Researcher: The target is a bacterial DUF4160 domain-containing protein: MPKALLDFMGYTFYFYSEEGNEPVHVHVSKGKPSDNAAKFWIKRDSIELERRGNIPQKDLKRIQKYICANRADIIARWYEYFGL

The starting antibody Fv, numbered sequentially along each chain, is: VH: QVQLVQSGAEVKKPGASVKVSCKAFGYTFTKHAIHWVRQAPGQGLEWVGWINPKNGRTNYAQKFQGRVTMTRDTSISTAYMELSRLRSDDTAVYYCARFEFSYYFGYYLVYWGQGTMVTVSS VL: DIQMTQSPSSVSASVGDRVTIACRASQSVDDDLNWYQQRPGKAPQLLIYAASRLQSGVPSRFSGSGSGTDFTLTINSLQPEDFATYYCQQTLYIRPTFGGGTKLEIK

Predicted structure:
């Protein structure tokens, strides 16, 4: 699982290494990657929460801010990893 | 200046394999994917797949899964596309191409190789 | 994989005409849609990216519009060099796919 961003608040931010055919997104899990990870779509001007997974509501806003502040880095690493 | 230079034309018989090369100039080879696109005579463009030269990862169009293999040699900045079990309908010009990336505007193919004609005939 | 459908498959027109070419995606591709021109015997060349942005050096008679699933390329006042085949391509998804092409022929 390649990392999309550095760990933040004990959360791991990652891509699946065997991605299907989907737009840019990131999975977020507390600690190690899990089946119940959150998923965010990463667009050039926004992020969209697809599912919250097991992220507690109290952490969600700060995680969203962290992802939003780093959209450019996530997009760049996605294209670097998936060959675009 | 970014440039992609492909190997010469090939004539093959059905059932054979062909390997087309694409040598990159004018940029850091490992920083950008190489895409392969083919075009049968009188037909449209068909995306075949891409390779990430940094890590060797590939993604193939469903139609070519199991018959195409993309590789690269980073020491000579060269990507390869090999197509096996050739049929007459694989006759096409095969292009390598590279995207340009803009954070604000996404990805678009700007740099194309000159194309390699592959003819499959009995 | 995302299906890209172009219409018409061919069009005949005269120098000076206005032509529109449609591209439809099987599901939304946002504005991640490119248009390419291919002259006979040549590699394709980028015309428009991000649905509506002209590539450097492309004449202003070309324009693109649309978002989501429906896109249009428009050529105002056709010139002799515009008789070529035009392709759309989506790049939102990892496997970028092309439309089937629209051949623009002289009437």
């Amino acid at each position: 699982m390649p990392k999309a961003l550095l760990d933040f608040m004990g959360y791991t931010f990652y891509f699946y290494s065997e991605e299907g055919n989907e737009p840019v997104h990131v999975h977020v899990s507390k600690g190690k990657p899990s089946d119940n990870a959150a998923k965010f779509w990463i667009k050039r001007d926004s992020i969209e929460l697809e599912r919250r997974g097991n992220i507690p509501q109290k952490d969600l806003k700060r995680i969203q801010k962290y992802i939003c502040a780093n959209r450019a880095d996530i997009i760049a690493r996605w294209y670097e990893y998936f060959g675009l | 200046q970014v440039q992609l230079v492909q190997s010469g034309a090939e004539v093959k018989k059905p059932g054979a394999s062909v390997k087309v090369s694409c040598k990159a100039f004018g940029y850091t080879f490992t920083k950008h994917a190489i895409h392969w696109v083919r075009q049968a005579p009188g037909q449209g463009l068909e995306w075949v797949g891409w390779i990430n030269p940094k890590n060797g990862r590939t993604n193939y169009a469903q139609k070519f899964q199991g018959r195409v293999t993309m590789t690269r040699d980073t020491s000579i900045s060269t990507a390869y596309m090999e197509l096996s079990r050739l049929r007459s309908d694989d006759t096409a010009v095969y292009y390598c191409a590279r995207f340009e990336f803009s954070y604000y505007f996404g990805y678009y193919l700007v740099y194309w190789g000159q194309g390699t004609m592959v003819t499959v005939s009995s | 994989d995302i299906q890209m459908t172009q219409s018409p498959s061919s069009v005949s027109a005269s120098v000076g005409d206005r032509v529109t070419i449609a591209c439809r995606a099987s599901q939304s591709v946002d504005d991640d849609l490119n248009w390419y021109q291919q002259r006979p015997g040549k590699a394709p060349q980028l015309l428009i990216y991000a649905a509506s942005r002209l590539q450097s050096g492309v004449p202003s008679r070309f324009s693109g519009s649309g978002s989501g699933t429906d896109f249009t390329l428009t050529i105002n006042s056709l010139q002799p060099e515009d008789f070529a085949t035009y392709y759309c391509q989506q790049t939102l998804y990892i496997r970028p796919t092309f439309g089937g092409g629209t051949k623009l022929e002289i009437k």

Modeller: All structures and binding effects here are computed predictions, not measurements.

Researcher: Light-chain Ile94 rests against target Trp78 and Phe82, and its backbone hydrogen-bonds to Asn21. Would I94M help or hurt the interaction?

Modeller: It is predicted to help, so this variant becomes the parent, the design that further mutations build on. Met94 keeps the backbone bond and lies against target Trp78 and Tyr79. Heavy-chain Asn55, Asn59 and Phe99 gain contacts with target Tyr81, Gly20 and Tyr79, respectively. Flexible, unbranched methionine may fit the aromatic helix surface better, letting both chains settle.

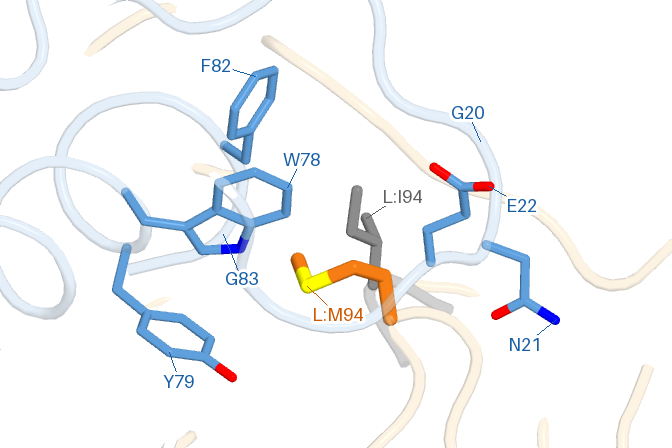
Light-chain I94M near target Asn21, Trp78, Tyr79 and Phe82, with the old side chain gray, the new one orange and target residues blue. Dashes in these pictures mark polar contacts in a single prediction; the discussion ignores those that don't recur across predictions.

Researcher: Light-chain Leu92 touches target Pro23. Where does the L92I variant stand relative to the parent?

Modeller: Far behind in predicted binding, so leucine stays. No reliable bound arrangement emerges to explain why, though branching nearer the backbone may fit poorly beside the proline.

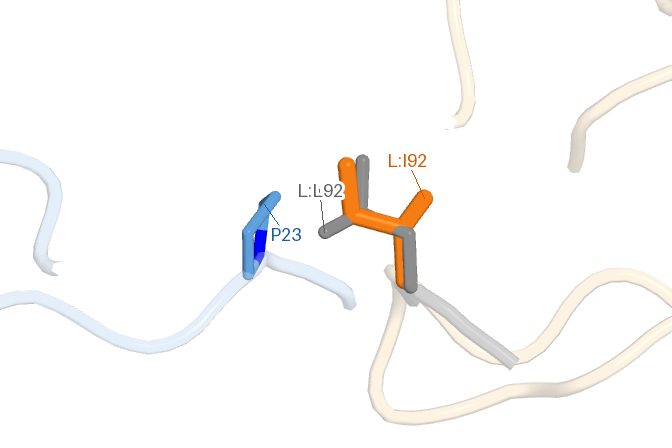
Light-chain L92I beside target Pro23.

Researcher: Heavy-chain Tyr107 leans on target Tyr79. If the parent acquires Y107A, which way would binding move?

Modeller: Probably nowhere; the prediction stays about flat, and tyrosine is kept. Ala107 has no lasting target contact, while light-chain Met94 picks up target Phe82. The ring's contribution seems either modest or offset.

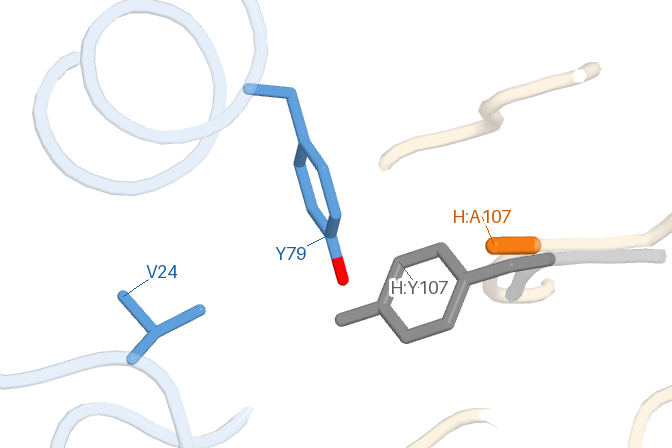
Heavy-chain Y107A with target Val24 and Tyr79.

Researcher: Light-chain Arg95 lies against target Asn21 and makes a backbone hydrogen bond to it. Is R95T likely to make the binder stickier?

Modeller: No, it is predicted to be less sticky. Thr95 preserves those contacts and adds a hydrogen bond to Asn21, but heavy-chain Asn59 loses its bond to the target's Gly20 backbone. Arginine may help organize the neighbouring interface in a way that a local bond cannot replace.

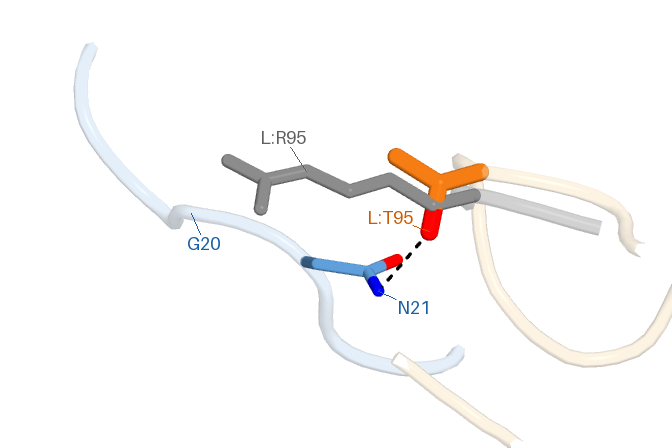
Light-chain R95T beside target Gly20 and Asn21.

Researcher: Heavy-chain Phe101 covers target Ile75 and Tyr79. Would F101S help or hurt?

Modeller: Neither, really, in the predictions, so the parent stands. Ser101 still touches Tyr79 and hydrogen-bonds to the target's Leu84 backbone, while heavy-chain Arg57 loses its bond to target Ser17. The gains and losses may roughly cancel.

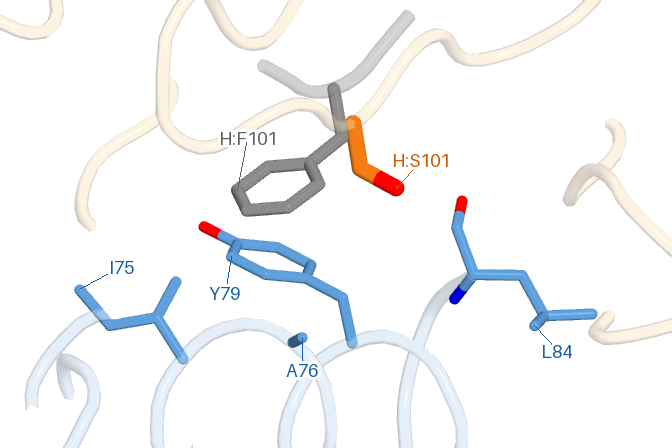
Heavy-chain F101S with target Ile75, Ala76, Tyr79 and Leu84.

Researcher: Back at light-chain Arg95, which contacts target Asn21, where does R95L stand against the parent?

Modeller: Far behind, as modelled. Leu95 keeps the Asn21 contacts, but heavy-chain Asn55 and Arg57 lose hydrogen bonds to target Tyr81, as does heavy-chain Asn59 to target Gly20. Both replacements disturb heavy-chain contacts, suggesting that the long, charged arginine has an indirect supporting role.

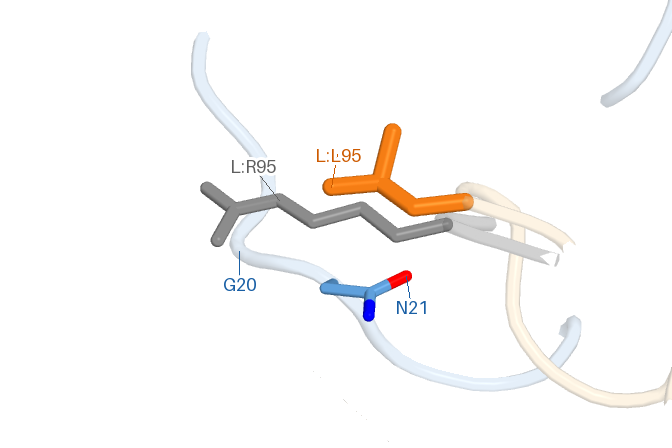
Light-chain R95L near target Gly20 and Asn21.

Researcher: Light-chain Tyr93 lies along target Asn21, Glu22 and Pro23. With Y93N, which direction would binding take?

Modeller: Steeply downward, by the predictions. The variant has no dependable placement on the target. Asparagine is polar, but probably too small to cover this loop as tyrosine does.

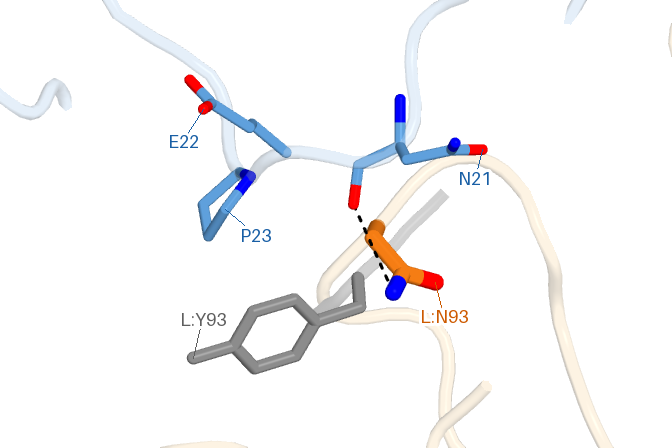
Light-chain Y93N with target Asn21, Glu22 and Pro23.

Researcher: Light-chain Met94 meets target Trp78 and Tyr79 with its side chain, and Asn21 with its backbone. Is M94G likely to make the binder stickier?

Modeller: No, it is expected to be far less sticky, and its bound position is uncertain. Glycine removes the nonpolar side chain and may also loosen the loop that presents the backbone to Asn21.

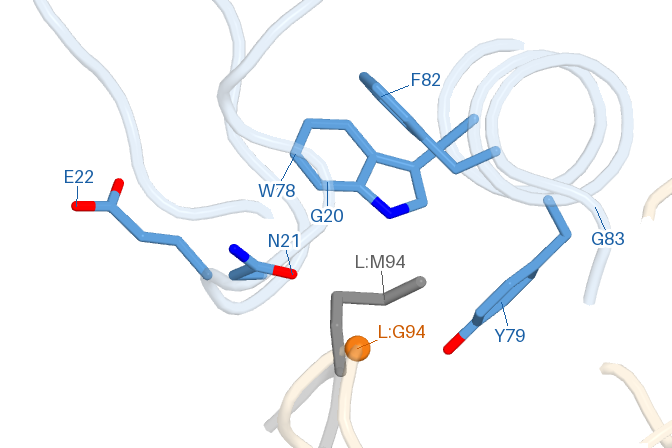
Light-chain M94G near target Asn21, Trp78, Tyr79 and Phe82.

Researcher: Would light-chain Y93R, replacing the tyrosine along target Asn21 to Pro23, help or hurt?

Modeller: It hurts predicted binding. Arg93 covers the same residues and hydrogen-bonds to the Asn21 backbone. However, heavy-chain Trp50 loses target Gly83, and heavy-chain Phe99 loses target Tyr79 and Leu84. Arginine seems long enough to span the loop, but may shift how the heavy chain sits.

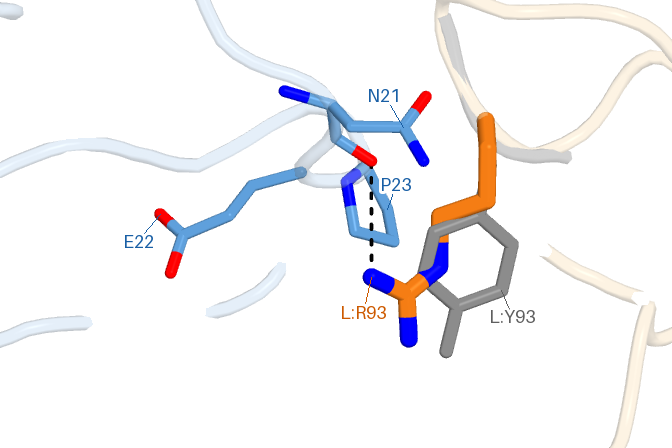
Light-chain Y93R beside target Asn21, Glu22 and Pro23.

Researcher: Heavy-chain Pro53 has no persistent contact with the target. Where does P53M stand?

Modeller: About level with the parent in computed binding, and it is not adopted. Met53 makes no stable contact either, which probably explains the indifference.

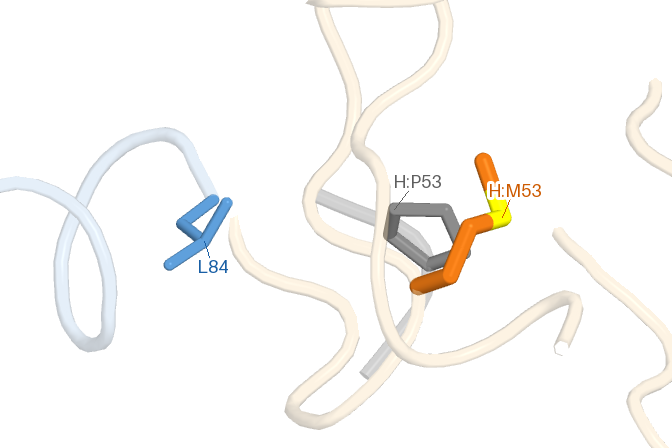
Heavy-chain P53M with target Leu84.

Researcher: Suppose light-chain Tyr93, against target Asn21 to Pro23, loses only its hydroxyl through Y93F. Which way would binding move?

Modeller: Sharply downward is the prediction, with no trustworthy bound structure. The hydroxyl appears to matter, perhaps because it suits this polar loop, but the parent's contacts show no hydrogen bond that would explain it.

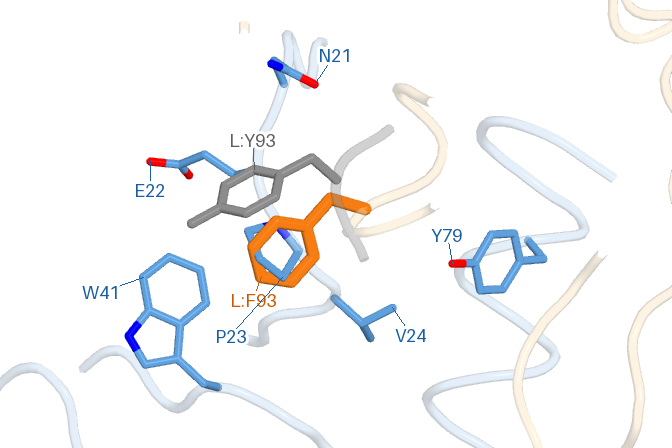
Light-chain Y93F overlaid on the parent's pose, with target Asn21 to Val24, Trp41 and Tyr79.

Researcher: Is light-chain Y93L, at that same contact with target Asn21 to Pro23, likely to make the binder stickier?

Modeller: No, far less sticky in the predictions. It cannot be placed reliably. Leucine offers neither a flat ring nor a polar tip, so hydrophobic bulk alone seems insufficient.

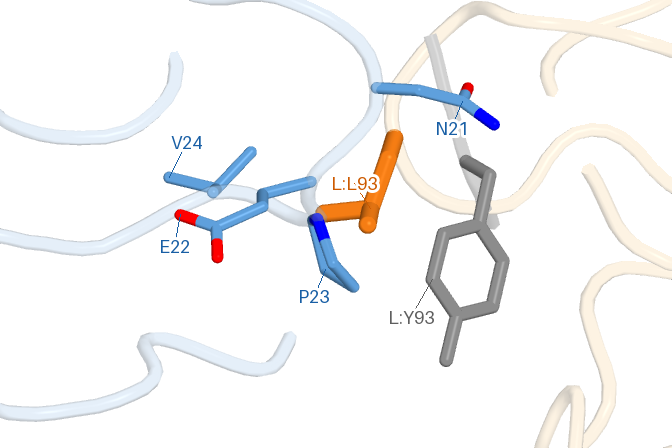
Light-chain Y93L overlaid on the parent's pose, with target Asn21 to Val24.

Researcher: Light-chain Y93S swaps the tyrosine on that target loop for a small side chain with a hydroxyl. Would it help or hurt?

Modeller: It is predicted to hurt greatly, again leaving no convincing bound arrangement. Serine probably lacks the reach. Taken together, these variants suggest a need for both length and a polar end, which arginine partly meets. Tyr93 stays.

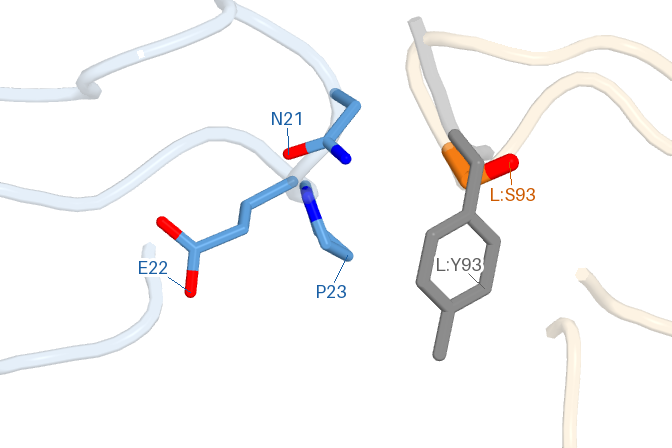
Light-chain Y93S near target Asn21, Glu22 and Pro23.

Researcher: Heavy-chain Ala33 touches target Leu84, and their backbones hydrogen-bond. Where does A33V stand relative to the parent?

Modeller: Far behind in modelled binding. Val33 touches target Gly83 and Leu84 but loses the backbone bond. Heavy-chain Asn52, Asn55 and Arg57 also lose bonds to the target backbone at Glu80, Tyr81 and Ser17. The extra bulk probably displaces the end of the target chain.

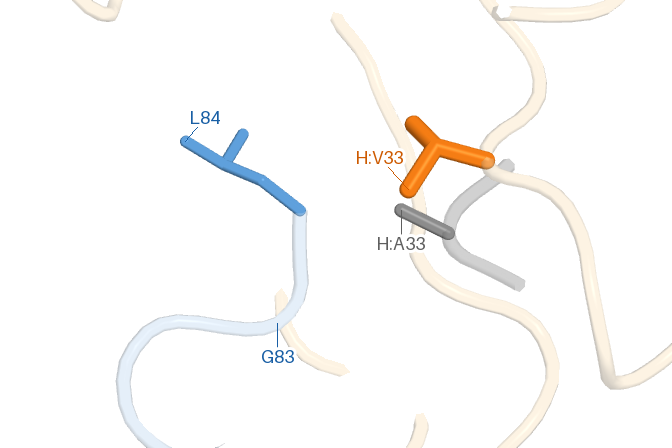
Heavy-chain A33V beside target Gly83 and Leu84.

Researcher: Heavy-chain Asn52 hydrogen-bonds to the backbone of target Glu80. If the parent acquires N52Y, where would binding go?

Modeller: A long way down, as computed. Tyr52 rests on target Glu80 and Gly83 without that bond, and heavy-chain Asn55 loses its bond to target Tyr81. A compact amide seems to suit this exposed backbone better than a large ring.

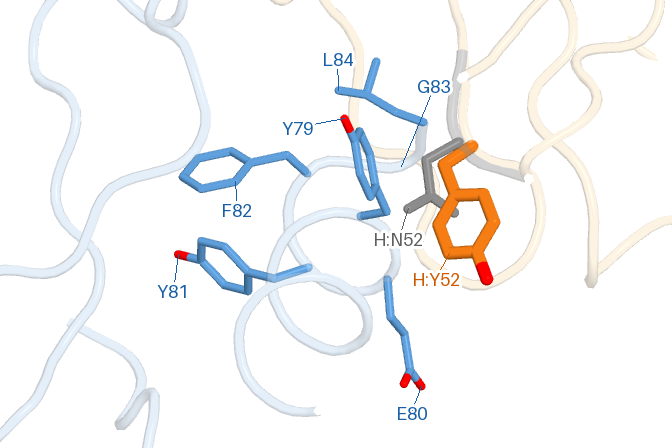
Heavy-chain N52Y with target Tyr79 through Leu84.

Researcher: Light-chain Asp31 forms a salt bridge with target Arg44. Is D31S likely to make the binder stickier?

Modeller: Yes, it is predicted to be stickier, and it joins light-chain I94M in the new parent. Ser31 has no sustained target contact, so the contacts do not explain the gain. With light-chain Asp32 also pairing with Arg44, the change may ease repulsion among adjacent aspartates at little cost.

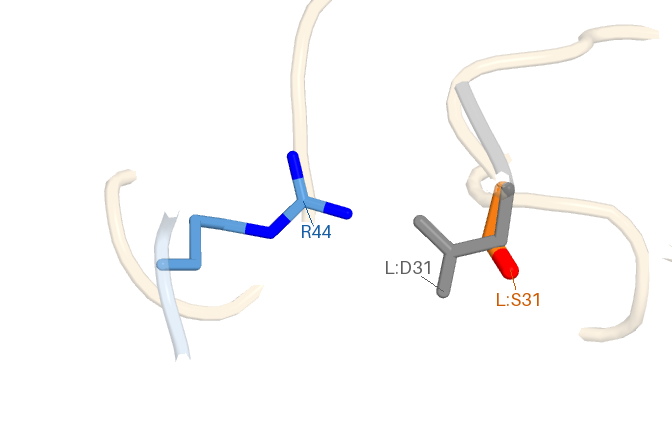
Light-chain D31S near target Arg44.

Researcher: Heavy-chain Phe99 presses against target Tyr79 and Leu84. Would F99G help or hurt?

Modeller: It helps predicted binding and is carried into the parent. Gly99 only grazes Leu84, but heavy-chain Ala33 and Tyr107 now hydrogen-bond to that target residue's backbone. Removing the ring may give the target's tail room to settle.

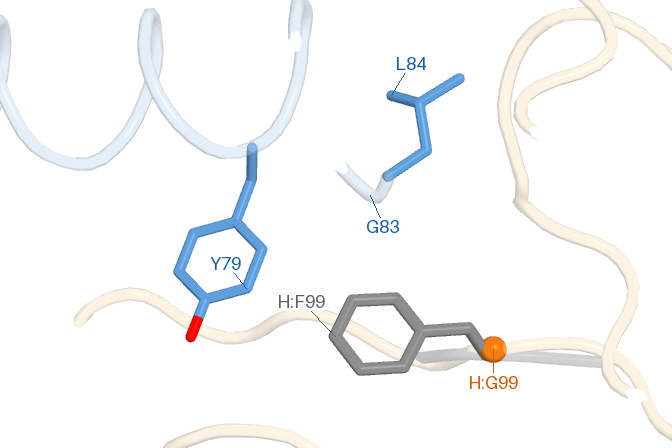
Heavy-chain F99G with target Tyr79, Gly83 and Leu84.

Researcher: Light-chain Met94 still contacts target Asn21, Trp78 and Tyr79. Where does M94D stand against this parent?

Modeller: Far behind, by the predictions. Asp94 keeps the backbone bond to Asn21 but leaves the aromatic rings. Heavy-chain Arg57 loses its bond to target Ser17 and its salt bridge with Glu18. It gains target Phe82, and light-chain Arg95 bonds to the target's Glu19 backbone, apparently without compensating. A short, charged side chain probably suits this nonpolar patch poorly.

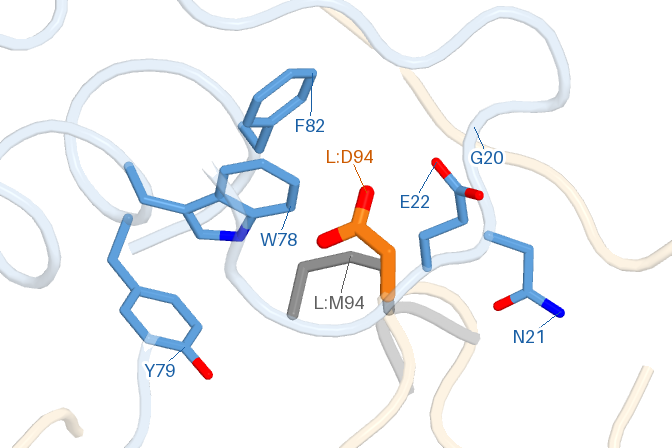
Light-chain M94D near target Asn21, Trp78, Tyr79 and Phe82.

Researcher: Which design comes out best overall?

Modeller: The one carrying light-chain D31S + light-chain I94M + heavy-chain F99G. It is predicted to bind far better than the start, with moderate confidence in the modelled interface. Its sequence is: VH: QVQLVQSGAEVKKPGASVKVSCKAFGYTFTKHAIHWVRQAPGQGLEWVGWINPKNGRTNYAQKFQGRVTMTRDTSISTAYMELSRLRSDDTAVYYCARGEFSYYFGYYLVYWGQGTMVTVSS VL: DIQMTQSPSSVSASVGDRVTIACRASQSVDSDLNWYQQRPGKAPQLLIYAASRLQSGVPSRFSGSGSGTDFTLTINSLQPEDFATYYCQQTLYMRPTFGGGTKLEIK

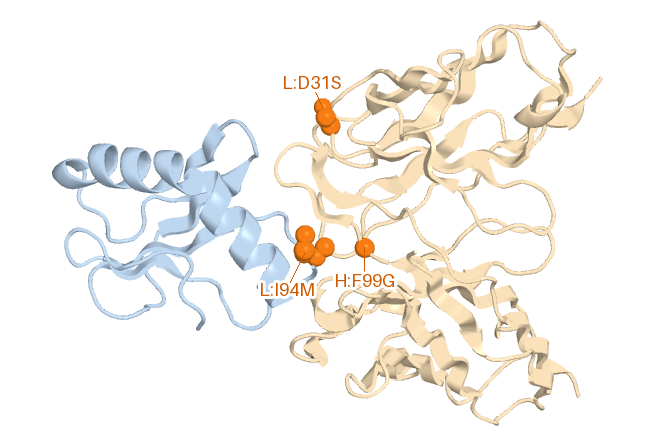
The whole final complex, with the target pale blue, the binder pale orange and side chains that differ from the start as orange spheres.

Researcher: What does this target want from a binder?

Modeller: The predictions favor a closely fitted light-chain loop: Leu92 on target Pro23, Tyr93 along Asn21 to Pro23, and Arg95 beside Asn21. Even conservative changes at 92 and 93 fare badly. At light-chain 94, they favor flexible, nonpolar methionine against target Trp78 and Tyr79, and disfavor glycine or aspartate.

Around target Glu80 to Leu84, they favor room and backbone hydrogen bonds: small heavy-chain Ala33 and Gly99, with the compact amide of Asn52. Added bulk at these positions is best avoided.

The best model also pairs light-chain Asp30 and Asp32 with target Lys43 and Arg44, and heavy-chain Lys54 and Arg57 with target Glu80 and Glu18, though no variant tests these directly. Light-chain 31 does better as neutral serine. Heavy-chain 53, 101 and 107 each tolerate the replacement tried, at least before F99G. Throughout, a new local hydrogen bond is no guarantee of better predicted binding when contacts elsewhere give way.